Editing a minibinder against an IS110-family transposase

The target is a protein from Eubacteriales that contains the C-terminal domain of the IS116/IS110/IS902 transposases. The sequence used here may be just one domain of the full protein.

Target sequence: MLATEAVRVPKEVDAALSIILSRMQELAKSLPEYSVVRGMGGVGEVLAPKLIAEIGDVRRFHSGKALIAYAGIDTPPYESGQFVGSNRKITKRGSAALRKVGYETMRCIKTHPRPDDPVYQYIVKKEAEGKAKKAAKIAGLNKFLRIYYARVKEVYTDIK

Starting binder, 64 residues in three helices: LAELRRYITPDSSPEQIEFFYLRVLLMAILRAYVRMRNPGASDEEVERLVDDLDSEVVRAARNR

This is the structural model for those sequences.
Amino acid sequence: MLATEAVRVPKEVDAALSIILSRMQELAKSLPEYSVVRGMGGVGEVLAPKLIAEIGDVRRFHSGKALIAYAGIDTPPYESGQFVGSNRKITKRGSAALRKVGYETMRCIKTHPRPDDPVYQYIVKKEAEGKAKKAAKIAGLNKFLRIYYARVKEVYTDIK
Amino acid sequence: LAELRRYITPDSSPEQIEFFYLRVLLMAILRAYVRMRNPGASDEEVERLVDDLDSEVVRAARNR
Repeated sequence: MLATEAVRVPKEVDAALSIILSRMQELAKSLPEYSVVRGMGGVGEVLAPKLIAEIGDVRRFHSGKALIAYAGIDTPPYESGQFVGSNRKITKRGSAALRKVGYETMRCIKTHPRPDDPVYQYIVKKEAEGKAKKAAKIAGLNKFLRIYYARVKEVYTDIK
Repeated sequence: LAELRRYITPDSSPEQIEFFYLRVLLMAILRAYVRMRNPGASDEEVERLVDDLDSEVVRAARNR
């Protein structure tokens, strides 16, 4: 169901959103991680600010695995009762948005492939191993977030 | 404001804080609009609709 197509914004709200989005795109270019994130396959001038925004300051995650867990693509079943985390409701909300943007990035990687891109190569490898195309993209997103964490964390480690 | 704290750390730069604040502001505007169009909607329904609306921006911007 595509409920978002039924929602239309009045001109005043659309103008405010356009101003904010425009300023975010410009301000994103001044962030230390912007060029590293833009350099990743499938990430253009629209997706880069969205990815940065959904992840937040990468240093809030203690590891690449923590970022992947936040995205919910490596989370064990939490309905079983053996996983009791007070933060699951909060991370579930944030992880949905990140999963959506991240999956779209994987689609962009496949649509505009760079043969040298390790994430593209990994997606193709998983497809060759017999994984369904969607599962291969989820595996790709896992690898993408590990690379993202490492590269962006390094950018902020060098700033002092 | 409370949402902003989730995205930053004590080491976050002023530029990072402004950027994440703009994201929080954007989502606040989307929530206000969704609530106006859907009086009586639960918080869960509002968040679902906001997430869907926000996702349309990503789809519309598939072209790098």

The site is mostly helical. Target residues L17, I20, L21, M24, L27, I52 and A53 form a hydrophobic surface for the binder's second helix. A polar loop carrying target D57, R59 and R60 meets the end of the binder's first helix and the turn after it, while the third helix runs past target V46, K50 and R93.

Every structure and binding effect described here is a computer prediction, with nothing measured in the lab. Each mutant is made from the best design so far, called the baseline, and compared with it.

1. What does Y7->R do at the end of the first helix? Binder Y7 rests on target G56 and makes a backbone-to-backbone hydrogen bond with target D57. The calculation rates the mutant about level with the baseline, so the edit is set aside. Arginine keeps both contacts and adds a salt bridge to target E54 and a hydrogen bond to the backbone of A53. The cost of drawing a charged group out of water may offset these bonds.

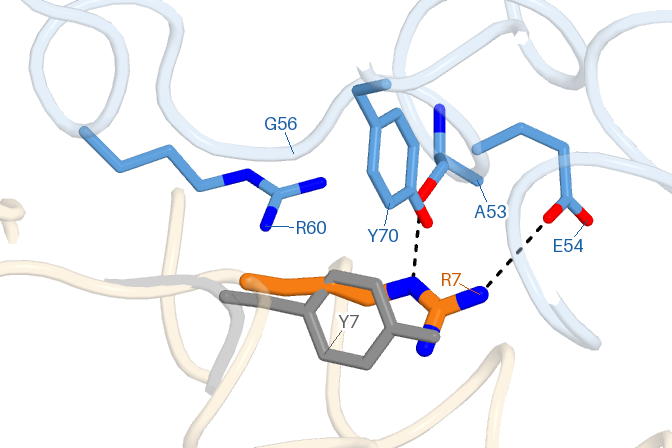
Y7->R near target A53, E54 and G56, with the old side chain in gray, the new one in orange and target residues in blue. Throughout, dashed lines are the polar contacts of just the one model drawn; only those that persist from model to model count as bonds in the text.

2. How does I8->V fare next door? Binder I8 sits in a loop and only grazes target D57. The prediction hardly moves, and isoleucine stays. Valine brushes D57 just as lightly, so the missing carbon probably has little to do at the interface.

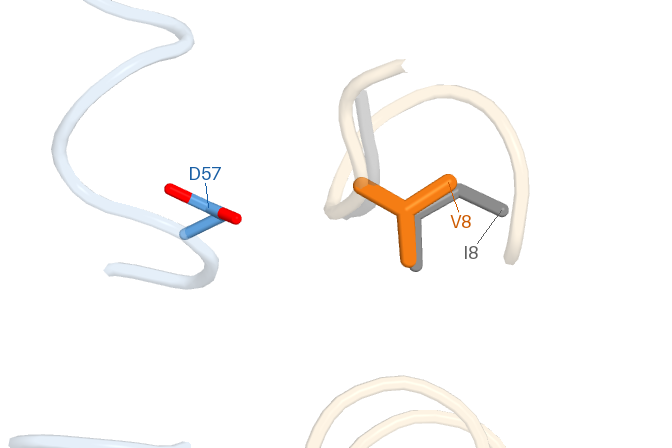
I8->V beside target D57.

3. What happens when E18->Y trades a charge for a ring? Binder E18, on the second helix, forms a salt bridge with target R23 and lies against L27. The calculation has no real preference, so the baseline stands. Tyrosine keeps the L27 contact and gives up the salt bridge, which suggests that this ion pair is dispensable.

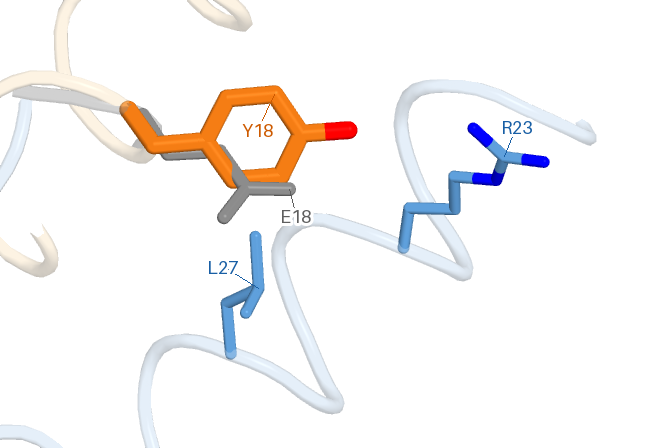
E18->Y with target R23 and L27.

4. Does removing a hydroxyl with Y33->F matter? Binder Y33, late in the second helix, lies along target R8, V9 and P10 and hydrogen-bonds to the backbone of R8. The result is a near tie, and tyrosine remains. Phenylalanine touches the same three residues without the hydrogen bond, so that bond appears to add little.

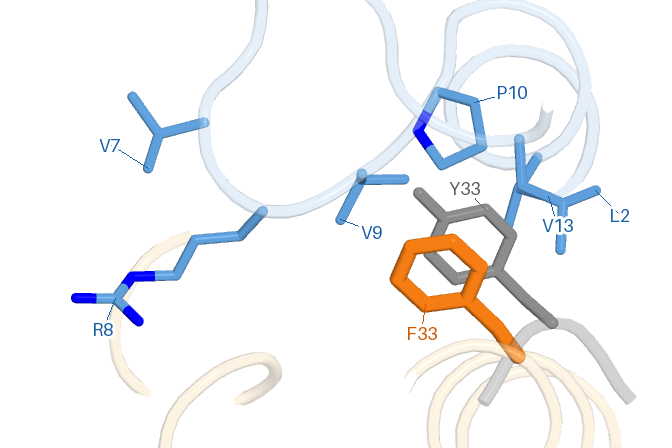
Y33->F alongside target R8, V9 and P10.

5. What comes of R23->H/L25->I/A61->F? On the second helix, binder R23 touches target M24 and A53 and pairs with E54, close to the positive charge of K50, while binder L25 meets target I20. Binder A61, on the third helix, touches target V46. This mutant is favored by the calculation and becomes the baseline. H23 keeps the M24 and A53 contacts and hydrogen-bonds to E54, I25 scarcely reaches I20, and F61 spreads over target L21, S22 and V46. Less charge repulsion and more buried nonpolar surface are both plausible reasons, but the edits arrive together and none can take the credit alone.

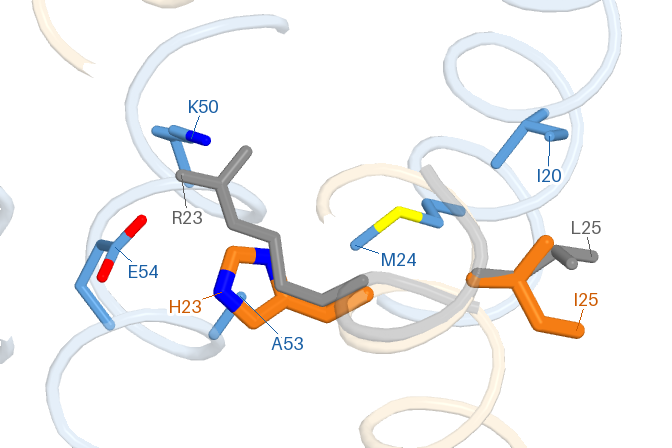
R23->H and L25->I among target I20, M24, K50, A53 and E54.

6. What if Y33->T takes the ring away? In the baseline, binder Y33 touches target V9 and P10 and bonds to the backbone of R8. The computed standing is essentially unchanged, and the edit is not kept. Threonine makes only glancing contact with target V9 and V13. Taken with the phenylalanine mutant, this suggests that position 33 contributes little despite its contacts.

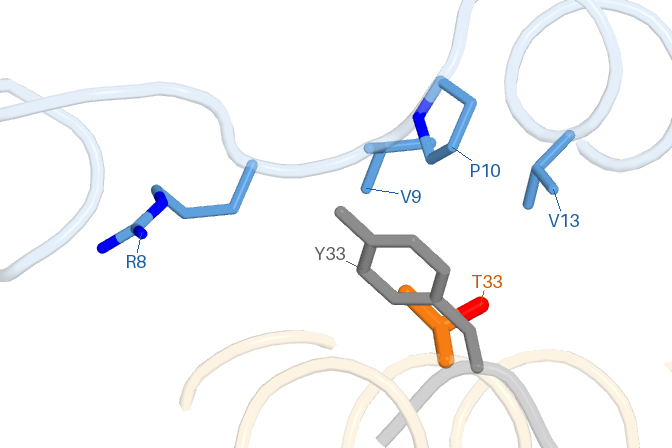
Y33->T near target R8, V9, P10 and V13.

7. How does the third helix take D51->I? Binder D51 makes a salt bridge with target R93 and leans on K100. The calculation favors the edit, and it joins the baseline. Isoleucine loses the salt bridge but settles against target A96, A97 and K100. Two alanines and the hydrocarbon stem of a lysine make a small nonpolar patch, which probably suits isoleucine better than a carboxylate.

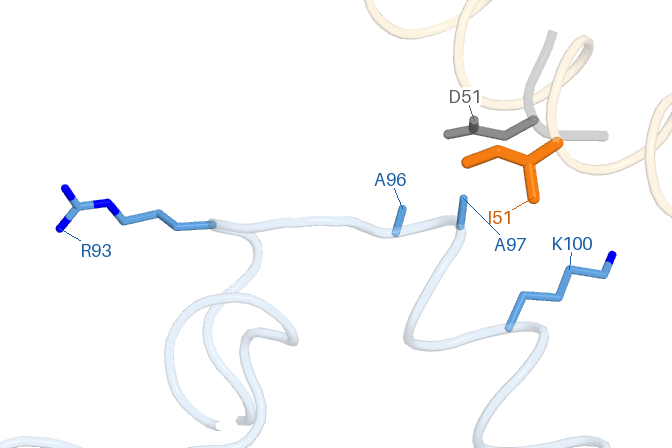
D51->I with target R93, A96, A97 and K100.

8. What is the effect of Y7->F? Binder Y7 still lies on target G56, with its backbone bonded to that of D57. The two designs come out about even, so tyrosine stays. Phenylalanine preserves both contacts and also touches target E54. A main-chain hydrogen bond needs no particular side chain, which may be why arginine and phenylalanine are both tolerated.

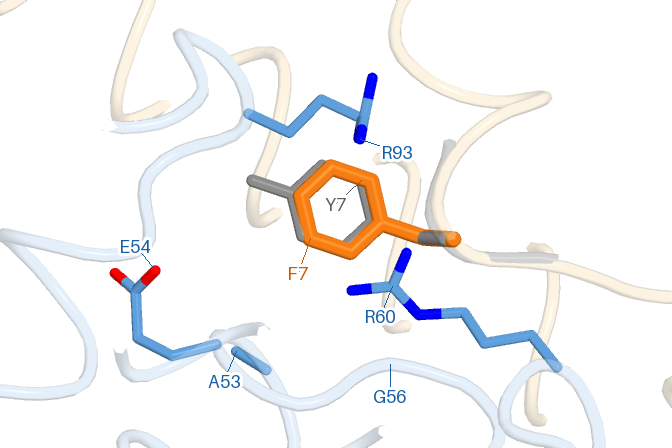
Y7->F near target A53, E54 and G56.

9. What does an added hydroxyl do in F19->Y? Binder F19 reaches from the second helix into a pocket lined by target M24, A28, L31, P49, I52 and A53. The calculation is indifferent, and phenylalanine is retained. Tyrosine keeps those neighbors, touches target L27 and hydrogen-bonds to the backbone of P49. That bond may only repay the cost of burying a polar group.

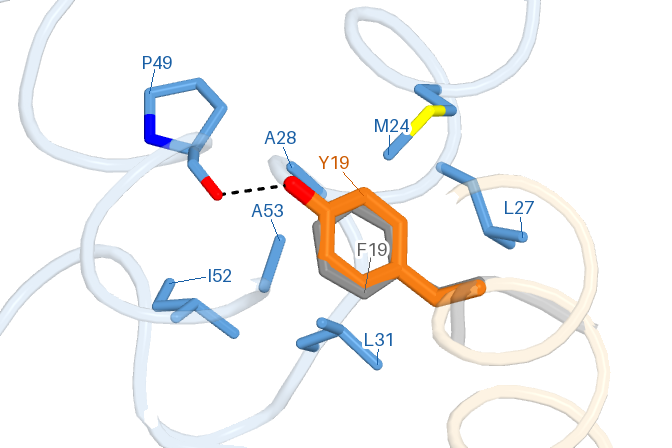
F19->Y surrounded by target M24, L27, A28, L31, P49, I52 and A53.

10. How does R6->Y/Y7->K/F61->V compare? Binder R6 makes a backbone hydrogen bond to target R60, binder Y7 meets target G56 and D57, and binder F61 covers target L21 and S22. The combination is disfavored by the calculation and dropped. Y6 keeps the backbone bond and touches target I90. K7 keeps the old contacts and adds a salt bridge to target E54 and hydrogen bonds to the backbone of A53 and E54. V61, however, has no lasting contact with the target. Losing the ring is a reasonable suspect, though this mutant cannot separate the three edits.

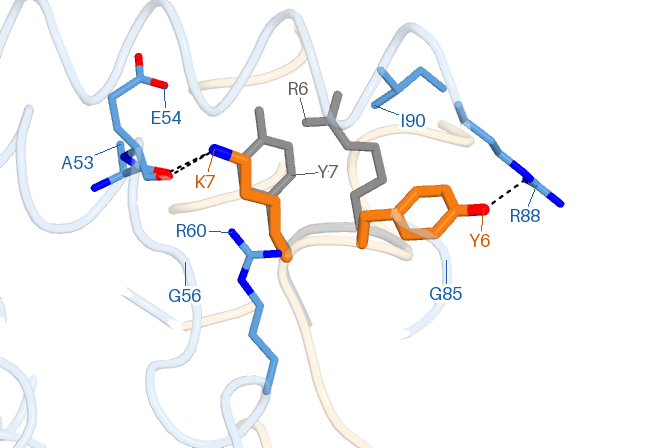
R6->Y and Y7->K with target A53, E54, G56, R60 and I90.

11. Where does T9->N/I51->F/R64->V land? Binder T9 sits in a loop against target D57, R59 and R60, and binder I51 occupies the patch at target A96, A97 and K100. The binder's terminal R64 forms a salt bridge with target D14 and a hydrogen bond with S18. The calculation strongly disfavors this mutant, and the baseline holds. N9 trades its R60 contact for a bond to the backbone of R59, F51 touches the same patch as before, and V64 lets go of the target. The cause could be a poorer loop fit, crowding by the ring or the lost terminal bonds.

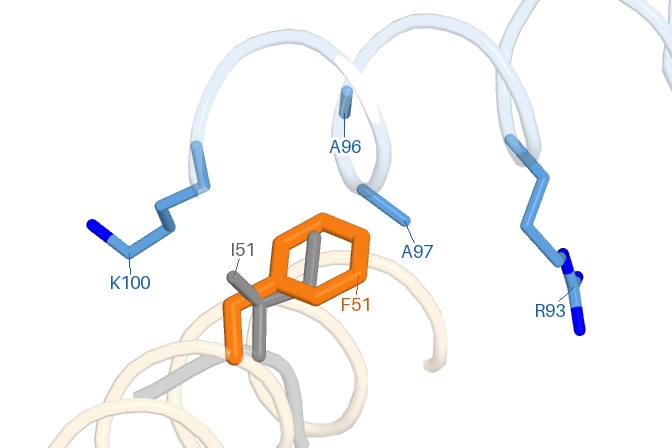
I51->F beside target R93, A96, A97 and K100.

12. What about R62->Y, near the end of the third helix? In the baseline, binder R62 touches only target V46. Tyrosine is favored by the calculation and carried forward. Its ring lies against target Q25, E45 and V46. Elsewhere, binder F61 gains contact with target S18, and binder D11 pairs with target K160. A flat, fairly rigid side chain probably covers this surface better than a flexible arginine does.

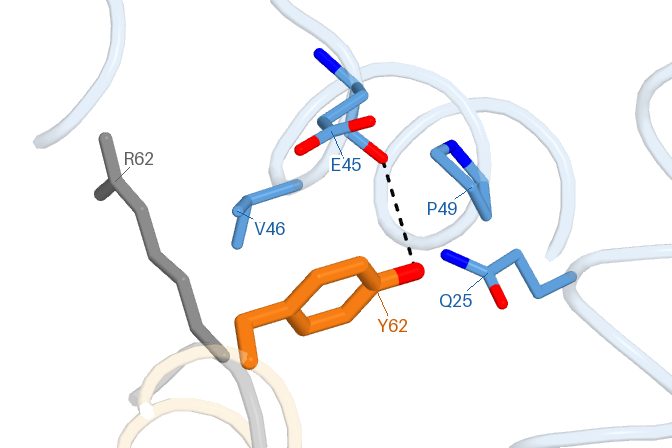
R62->Y with target Q25, E45, V46 and P49.

13. How does Y7->F behave on this new baseline? Binder Y7 has its usual contact with target G56 and its backbone bond to D57. The edit again proves neutral in the calculation and is left out. Phenylalanine retains both interactions, so the hydroxyl seems unimportant. The salt bridge from binder D11 to target K160 disappears at no evident cost.

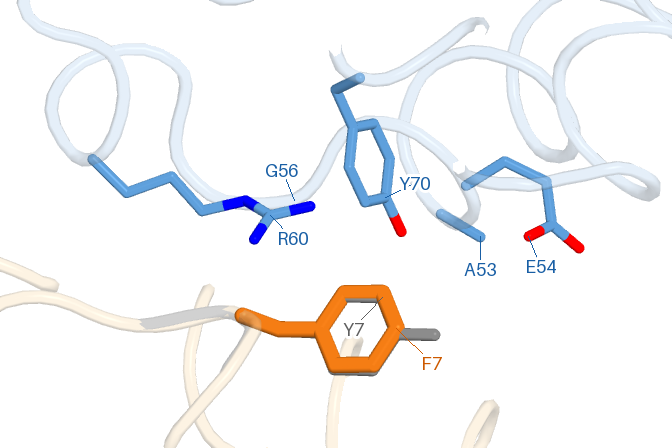
Y7->F near target A53, E54, G56 and R60.

14. What follows from T9->S/H23->R/Y62->R? Binder T9 touches target D57, R59 and R60, binder H23 meets target M24, A53 and E54, and binder Y62 covers target Q25, E45 and V46. This set is heavily disfavored by the calculation and discarded. S9 keeps its neighbors and adds a hydrogen bond to D57, binder R23 regains its salt bridge with E54, and R62 falls back to V46 alone. Undoing the tyrosine edit, which is favored on its own, likely explains part of the drop. The shares of the other two edits are unknown.

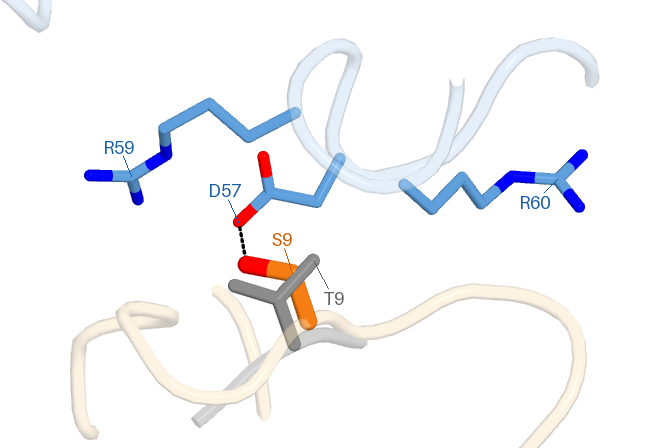
T9->S against target D57, R59 and R60.

15. Does neutralizing a charge with E44->Q make a difference? Binder E44, early in the third helix, has no stable partner on the target. The prediction stays about where it was, and so does the baseline. Glutamine finds no partner either, as expected for a position outside the main interface.

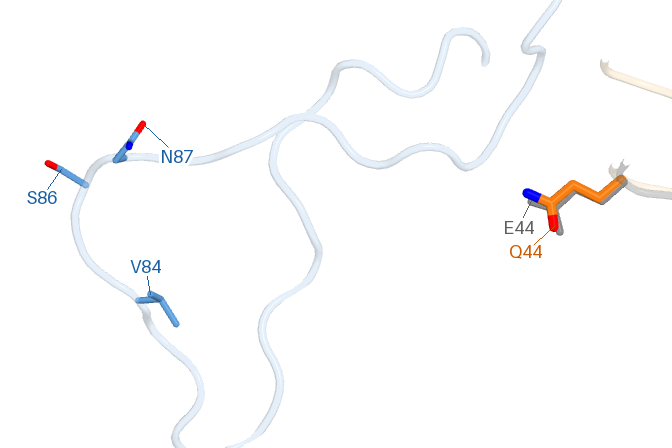
E44->Q with target V84, S86 and N87.

16. And what of adding a charge with L49->E? Binder L49, also on the third helix, makes no consistent contact with the target. Neither version is clearly preferred, so leucine stays. Glutamate also remains clear of the target, and its charge can presumably stay in water.

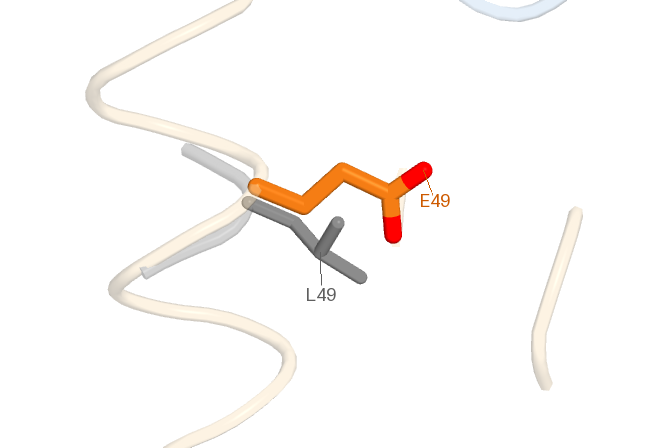
L49->E, with no target residue close enough to be drawn.

17. How does an aliphatic side chain compare with a ring in F61->L? Binder F61 lies across target S18, L21 and S22. The calculation disfavors leucine, and phenylalanine is kept. L61 reaches only L21. This single edit shows that the position matters to the prediction, and it fits the earlier mutants involving alanine and valine. Being hydrophobic seems insufficient here without the breadth of the ring.

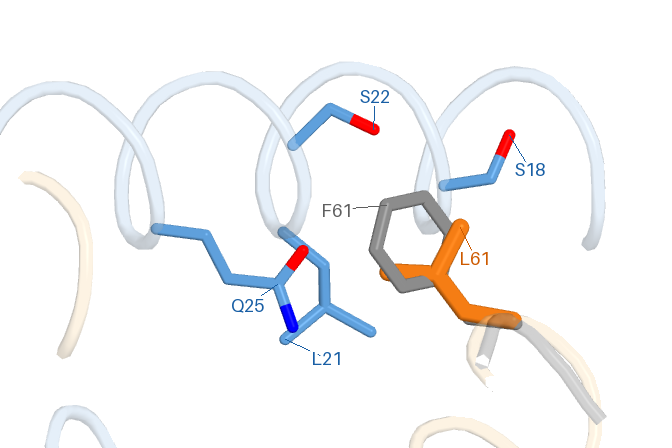
F61->L beside target S18, L21, S22 and Q25.

18. What does a larger ring do in Y62->W? Binder Y62 rests on target Q25, E45 and V46. Tryptophan is disfavored by the calculation, so tyrosine remains. W62 touches target L21, Q25, V46 and P49 and hydrogen-bonds to the backbone of L21, but it leaves E45. Meanwhile binder L26 loses contact with target L17 and I20. The bulkier ring may gain its local contacts by nudging the second helix off the hydrophobic surface.

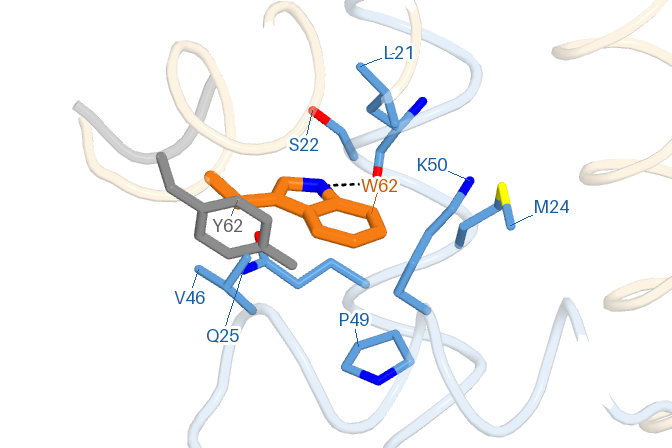
Y62->W among target L21, Q25, V46 and P49.

The best design overall is mutant 12, which carries R23->H/L25->I/D51->I/A61->F/R62->Y. The calculation favors it over the start by a wide margin and predicts its interface with confidence.

Final sequence: LAELRRYITPDSSPEQIEFFYLHVILMAILRAYVRMRNPGASDEEVERLVIDLDSEVVRAFYNR

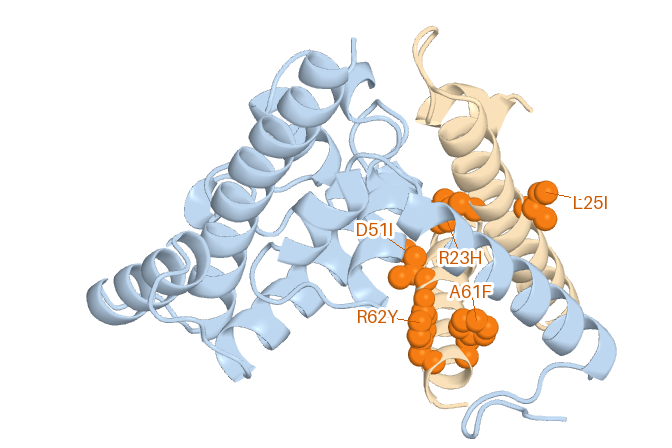
The final complex, with the target in pale blue, the binder in pale orange and the side chains that differ from the start as orange spheres.

So what does this target want from a binder? In the models, the center of the interface is the hydrophobic face of the second helix, where binder F19, F20, L22, L26, I29 and L30 cover the target from L17 to L31 and around I52 and A53. Of these, only position 19 is varied, and it accepts tyrosine too. Beside them, binder T9, S12 and Q16 and the backbone at positions 6 and 7 hold the target loop around D57 and R59.

The predictions favor adding well-fitted, largely nonpolar side chains along the third helix: isoleucine at 51 for target A96, A97 and K100, phenylalanine at 61 for target S18, L21 and S22, and tyrosine at 62 for target Q25, E45 and V46. Binder H23 and T9 are sensible to keep, although neither position is tested alone. Binder positions 8, 18, 33, 44 and 49 tolerate the edits tried, as does position 7 when edited by itself.

The predictions argue against a smaller side chain at binder position 61, and against either arginine or tryptophan at 62. They also give little reason to chase extra hydrogen bonds or salt bridges, since those added at binder positions 7 and 19 bring no computed gain.